# Tuning a minibinder against CbiX

The target is the bacterial cobalamin biosynthesis protein CbiX.

Target sequence: MKEHNKSQTVKANILLAHGSKDPRWRKPFETLLEKIENNSPKKIFRLCYLELCSPSLSETVNNLTDNNSKISTIIIHPIFLSAGVHFNEDIQTMVYDLQSIYPHLKFKINDVVGNNSIVSEAIIKVVTS

Starting binder, the first template: PLSEALKLAMFETQQEIMRERPGADMYDVFAEVLRRLGLGEFSHEQWYEVARFFAARYARRRQ

A model of the two together, with the target as the first chain:
Amino acid sequence: MKEHNKSQTVKANILLAHGSKDPRWRKPFETLLEKIENNSPKKIFRLCYLELCSPSLSETVNNLTDNNSKISTIIIHPIFLSAGVHFNEDIQTMVYDLQSIYPHLKFKINDVVGNNSIVSEAIIKVVTS
Amino acid sequence: PLSEALKLAMFETQQEIMRERPGADMYDVFAEVLRRLGLGEFSHEQWYEVARFFAARYARRRQ
Repeated sequence: MKEHNKSQTVKANILLAHGSKDPRWRKPFETLLEKIENNSPKKIFRLCYLELCSPSLSETVNNLTDNNSKISTIIIHPIFLSAGVHFNEDIQTMVYDLQSIYPHLKFKINDVVGNNSIVSEAIIKVVTS
Repeated sequence: PLSEALKLAMFETQQEIMRERPGADMYDVFAEVLRRLGLGEFSHEQWYEVARFFAARYARRRQ
């Protein structure tokens, strides 16, 4: 296929948090999303939950693709301090199921934010200040 | 627009390949679907049309 004047590849960033039946659980994540959007207003961000409350990852991907047909890449940011084997398997299964529906989307699953040294440094500062 | 019959054939072919190759990379699975059915490259919009059909089919299986 020959190259033409291509539009930029459109990426969407999904914050994936653990859910809860307690509606107050969502507020800190919603506040975080707001701050992230203010920091990078031209990028696409969404917040979803692994379970127990809406929206789910699949609902979020469906909504993104319905609202922006140019999205080609989904980057998943798990907002956790730690992840066990079951968590990693669950996310891989969810993404595999989405890939079985959306072959035109590239999915990237980042490591949990808690494994990032920037996050560790922030936690250290908080607890030793 | 893609015909309903073609989308069904693609879904059935996908299921066949997944049974043959459990856990296979889904990008490779869809490439093989196109190859088995003698189809060329799909546009982003055609893939979206396929995705809506597949999502409906997968939702039925969960009932």

All structures and outcomes here are computed, not measured.

## Step 1: F to R at position 30, Y to F at 48, Y to R at 58

Binder F30 rests on target S100 and P103, Y48 on T65 and D66 (hydrogen-bonding to the latter), and Y58 on S100 and I101. What happens when two rings become arginines and Y48 loses its hydroxyl?

Computed binding drops sharply. No reliable pose emerges, and the changes' effects cannot be separated.

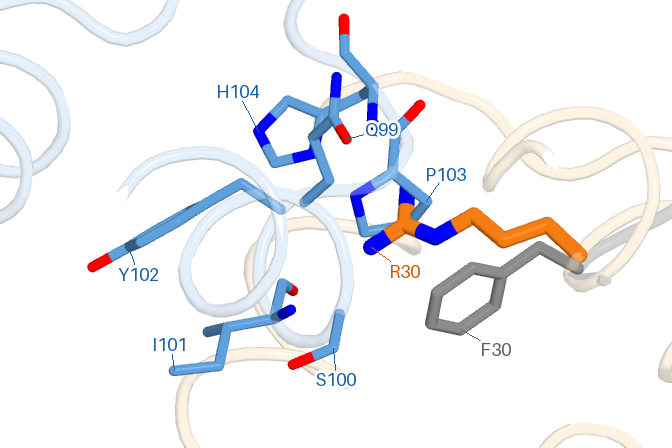
F to R at position 30, overlaid on the template's pose near target S100 and P103, with the old side chain gray, the new orange and target residues blue. The close-ups each come from a single predicted structure, whose polar contacts are dashed; the text goes by what most predictions agree on, which may be fewer bonds.

## Step 2: Y to D at position 58

Binder Y58 lies against S100 and I101 on a target helix. How does aspartate fare there?

It is predicted to be very damaging, leaving the binder's placement uncertain. A charge beside nonpolar I101 may be costly.

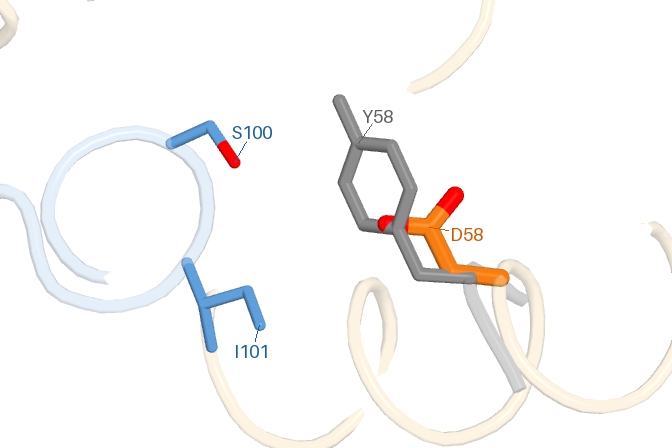
Y to D at position 58, overlaid near target S100 and I101.

## Step 3: F to N at position 30

What if asparagine replaces binder F30, which covers target S100 and P103?

By the model, the variant is far less likely to bind and has no dependable pose. A small polar amide probably cannot match an aromatic face against proline.

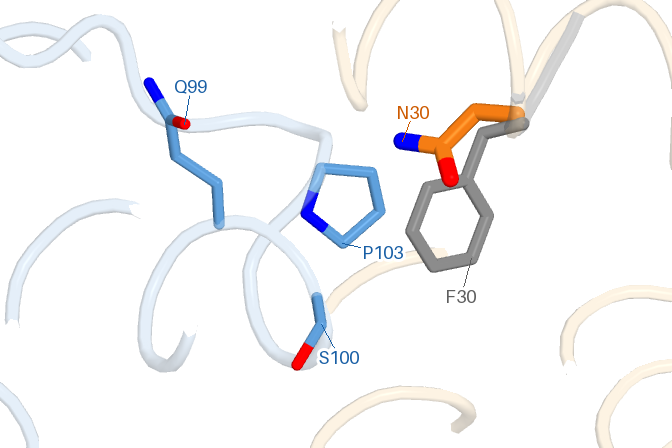
F to N at position 30, overlaid near target S100 and P103.

## Step 4: A to M at position 51

A51, on the binder's third helix, meets target I101 and Y102. What does methionine's extra length do?

Computed binding falls steeply. The model cannot place the binder confidently, perhaps because this spot has room for little beyond a methyl group.

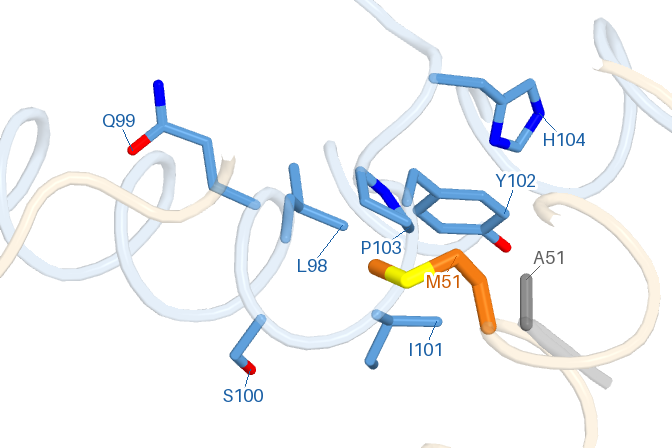
A to M at position 51, overlaid near target I101 and Y102.

## Step 5: A to K at position 55

One turn along, binder A55 touches target I101. What does lysine do here?

Computed binding goes up greatly, and this variant becomes the template. K55 reaches target N62 and forms a salt bridge with D66, a charge pairing that likely drives the gain. Binder Y48 trades its hydrogen bond to D66 for one to the I71 backbone and settles against target S69 and H104.

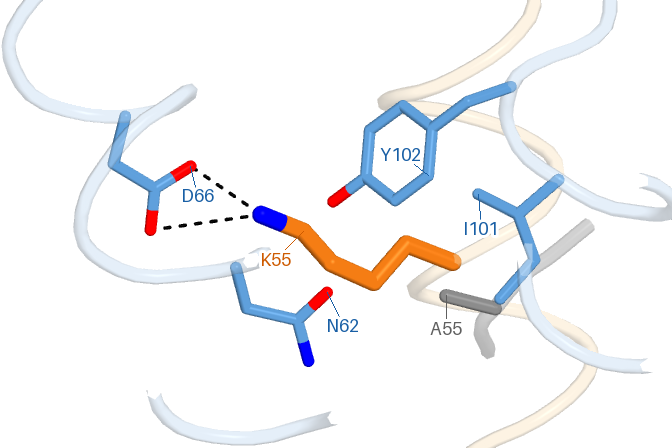
A to K at position 55, with target N62, D66 and I101.

## Step 6: A to L at position 51

With K55 in place, how does leucine suit binder A51's spot against target I101 and Y102?

The change is predicted to be severely damaging, with no trustworthy pose. As with methionine, crowding is the likely cause.

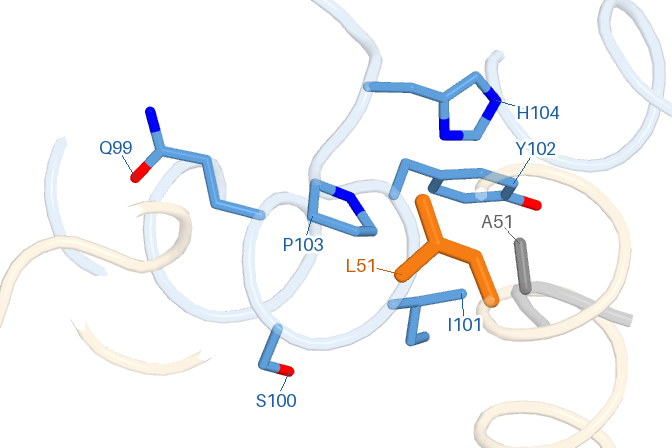
A to L at position 51, overlaid near target I101 and Y102.

## Step 7: W to T at position 47, Y to G at 48, F to S at 54

Binder W47 covers target P103 and H104, Y48 contacts T65, S69, I71 and H104, and F54 grazes S100 and I101. What follows when all three shrink?

Binding becomes far less likely, by the model, and no clear pose remains. Lost aromatic surface could be responsible, and glycine may also loosen the helix.

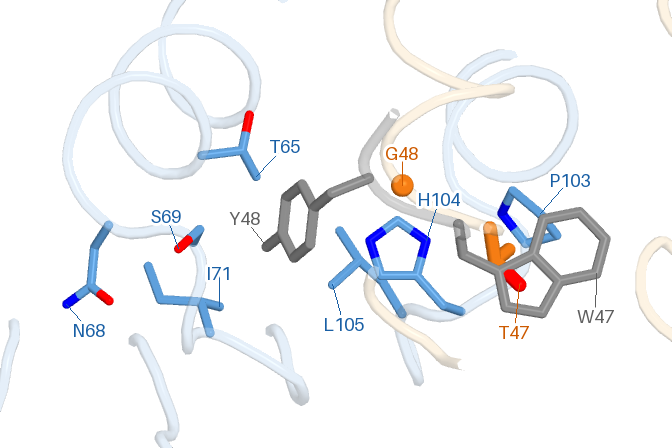
Y to G at position 48 and W to T at 47, overlaid near target S69, P103 and H104.

## Step 8: Y to E at position 27

Y27, on the binder's second helix, lies against target Q99 and P103 and hydrogen-bonds to the L105 backbone. How does glutamate compare?

It is predicted to be advantageous and joins the template. E27 only brushes target K106, though their opposite charges may help. Binder M18 and V50 gain contact with target S100 and P103 respectively, while A51 leaves I101. Binder H44 and Y48 lose their hydrogen bonds to target I71, and Y48 finds the T65 backbone.

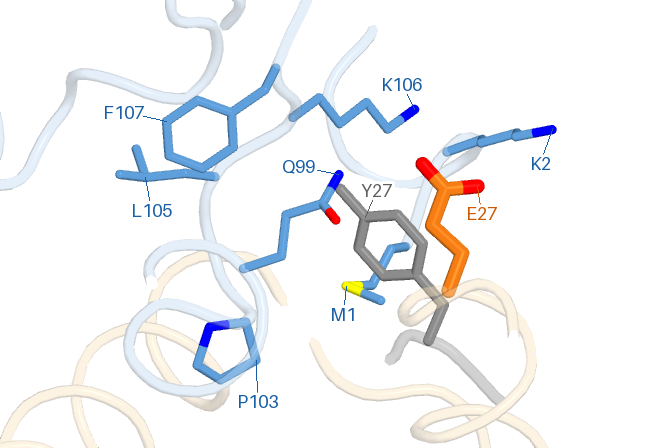
Y to E at position 27, with target Q99, P103, L105 and K106.

## Step 9: F to N at position 30, E to R at 41, Y to E at 48

Binder F30 touches target S100 and P103, Y48 meets T65, S69 and H104, and loop residue E41 has no lasting partner. What comes of replacing both rings and reversing the loop charge?

Computed binding goes far down. N30 only skims target P103, E48 keeps S69 and H104 but lacks the T65 hydrogen bond, and R41 stays unengaged. Step 3 suggests that N30 alone could explain this.

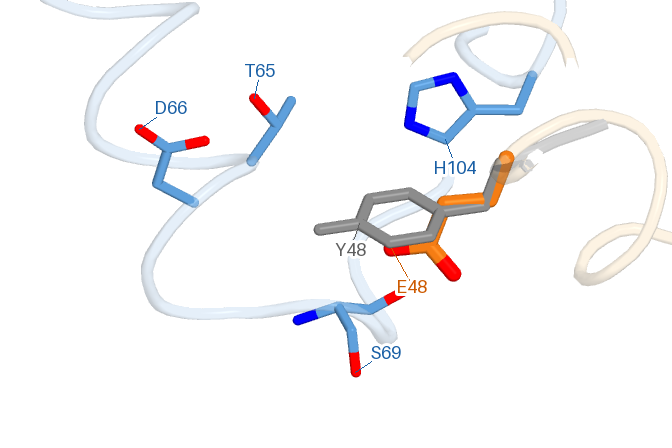
Y to E at position 48, with target T65, S69 and H104.

## Step 10: F to Y at position 54, R to E at 57, Y to S at 58

Binder F54 grazes target S100 and I101, R57 has no regular contact, and Y58 leans on I101. How do tyrosine, glutamate and serine fare in their places?

The model finds this variant more likely to bind, so all three carry forward. Y54 sits against target I101 and P103, S58 hardly reaches I101, and E57 remains free, while binder F30 loses S100. Y54 may take over the packing role of Y58, but no change is tested alone.

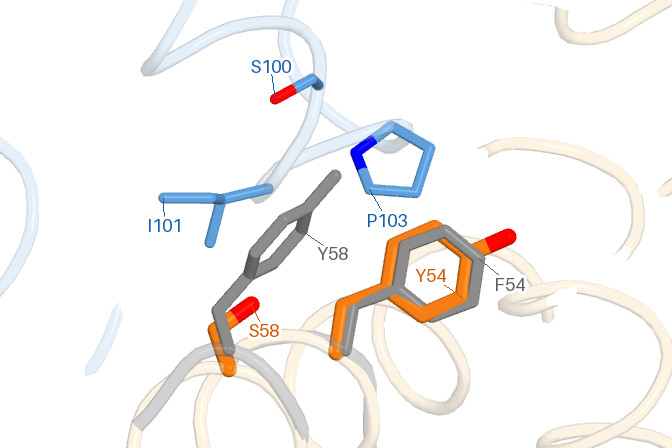
F to Y at position 54 and Y to S at 58, with target S100, I101 and P103.

## Step 11: H to Y at position 44, V to Q at 50, K to W at 55

Binder H44 hydrogen-bonds to the target's S69 backbone, V50 touches P103, and K55 engages N62, D66 and Y102. What do two bulky rings and an amide do there?

Together they are predicted to be highly damaging, and the pose is unresolved. Tryptophan cannot keep the salt bridge to target D66, one plausible cause among several.

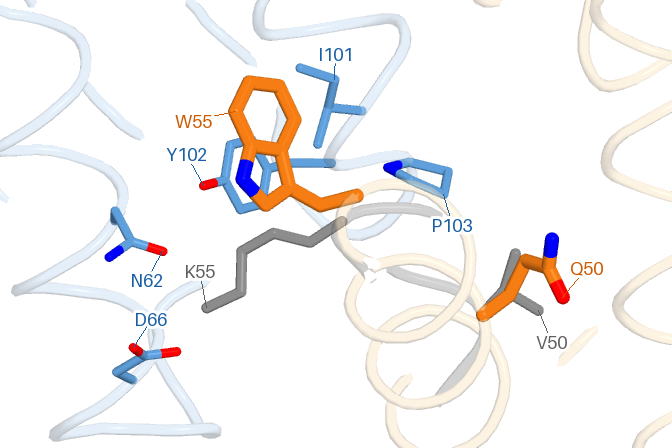
K to W at position 55 and V to Q at 50, overlaid near target N62, D66 and P103.

## Step 12: Q to N at position 14, H to Y at 44, Y to M at 54

Binder Q14 and H44 hydrogen-bond to the target backbone at S100 and S69 respectively, and Y54 covers I101 and P103. What if all three change?

Computed binding plunges, with no convincing pose. Hydrogen bonds need precise reach, which N14 and Y44 may lack, though losing the ring at 54 could also matter.

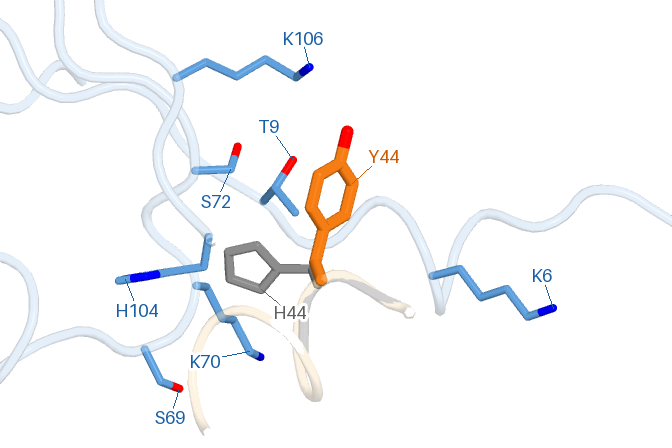
H to Y at position 44, overlaid near target S69, S72 and H104.

## Step 13: M to W at position 26, E to D at 27, R to Y at 52

Binder M26 rests on target Y96, Q99 and S100, E27 now forms a salt bridge with K106, and R52 has no stable partner. What do two new rings and a shorter acid bring?

They make binding much less likely, by the model. W26 keeps methionine's partners and adds a hydrogen bond to the target's Y96 backbone, D27 keeps the bridge, and Y52 stays free. Binder M18 loses target S100 and A51 loses Y102, but the contacts do not readily explain so large a drop.

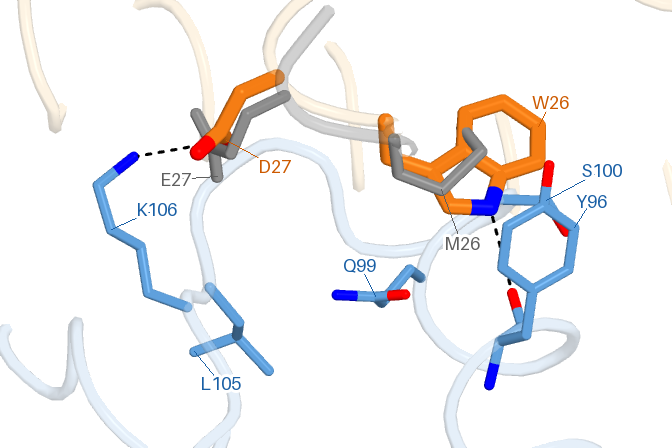
M to W at position 26 and E to D at 27, with target Y96 and K106.

## Step 14: V to F at position 50

Binder V50 touches target P103. How does a larger hydrophobic side chain fare?

Phenylalanine is predicted to do great damage. No firm pose is found, possibly because the ring crowds the target loop.

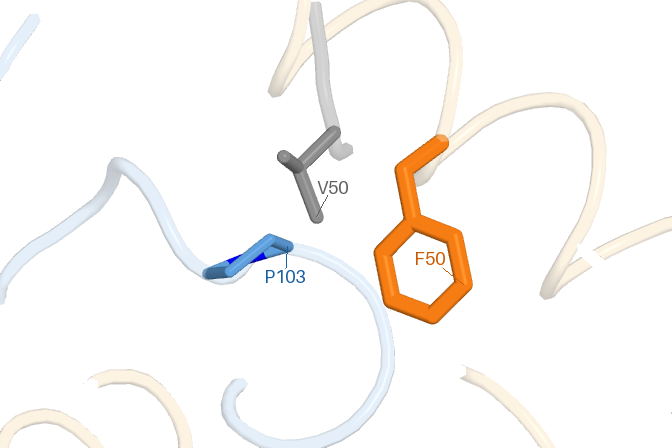
V to F at position 50, with target P103.

## Step 15: W to T at position 47

What happens when the only change is threonine for binder W47, which spans target P103 and H104?

Computed binding goes down heavily, and the placement becomes uncertain. Threonine is probably too small to cover this loop.

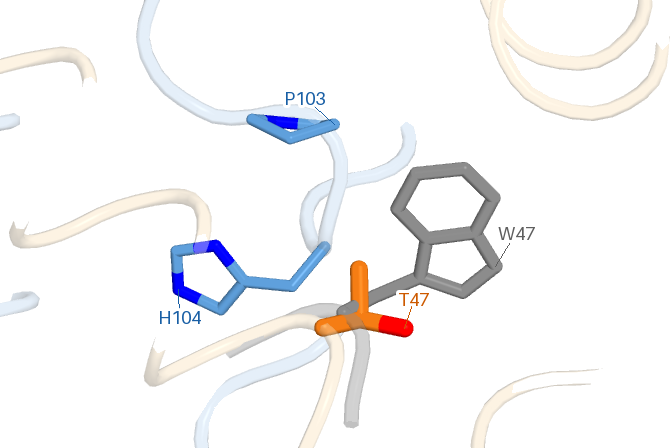
W to T at position 47, with target P103 and H104.

## Step 16: F to V at position 30

Binder F30 lies on target P103. How does valine, smaller but still nonpolar, compare?

The model rates it far less likely to bind. V30 still touches P103 and binder K55 gains I101, but binder V50 and A51 lose P103, and H44 loses H104. The ring may help seat the surrounding interface.

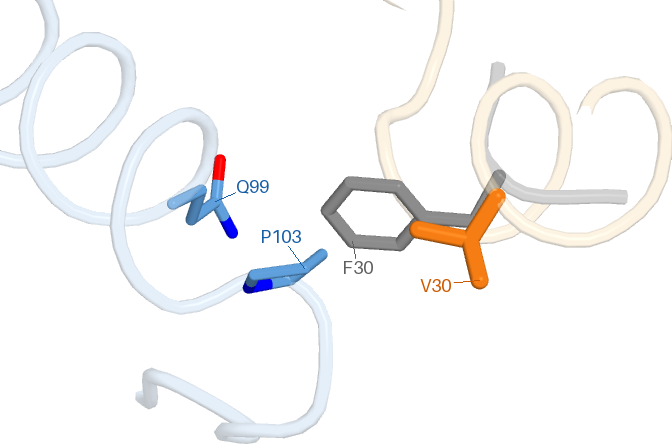
F to V at position 30, with target Q99 and P103.

## Step 17: Q to S at position 14

Q14, on the binder's first helix, hydrogen-bonds to the target's S100 backbone. What does serine do instead?

It is predicted to be strongly damaging. S14 makes no lasting contact, presumably for lack of reach. Binder A24 also loses its hydrogen bond to target Y96, and Y54 its contact with P103.

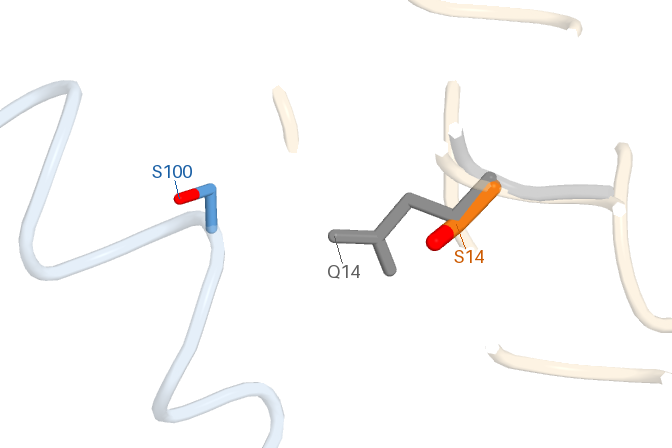
Q to S at position 14, with target S100.

## The final design and what the target wants

The best design is the template from step 10, carrying K55, E27, Y54, E57 and S58. By the model, it is far more likely to bind than the start.

Final sequence: PLSEALKLAMFETQQEIMRERPGADMEDVFAEVLRRLGLGEFSHEQWYEVARFYKAESARRRQ

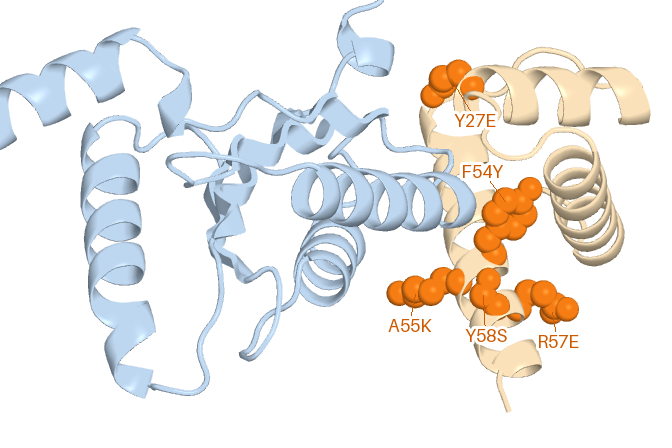
The final complex, with the target pale blue, the binder pale orange and side chains that differ from the start as orange spheres.

The predictions favor a close, largely aromatic fit around the target's I101 to H104 stretch. Binder F30 and W47 need their rings, Y54 adds packing, and positions 50 and 51 do best with compact valine and alanine. Nearby, binder M18 and M26 cover target Y96 and S100.

Around this core, the predictions favor complementary charges: lysine at 55 for target D66, and glutamate at 27 for target K106. Binder Q14, H44 and Y48 hydrogen-bond to the target backbone, though only Q14 is tested alone.

The changes to avoid, by the model, are shrinking positions 14, 30 or 47, adding bulk at 50 or 51, and placing aspartate at 58, where serine is accepted alongside Y54 and E57.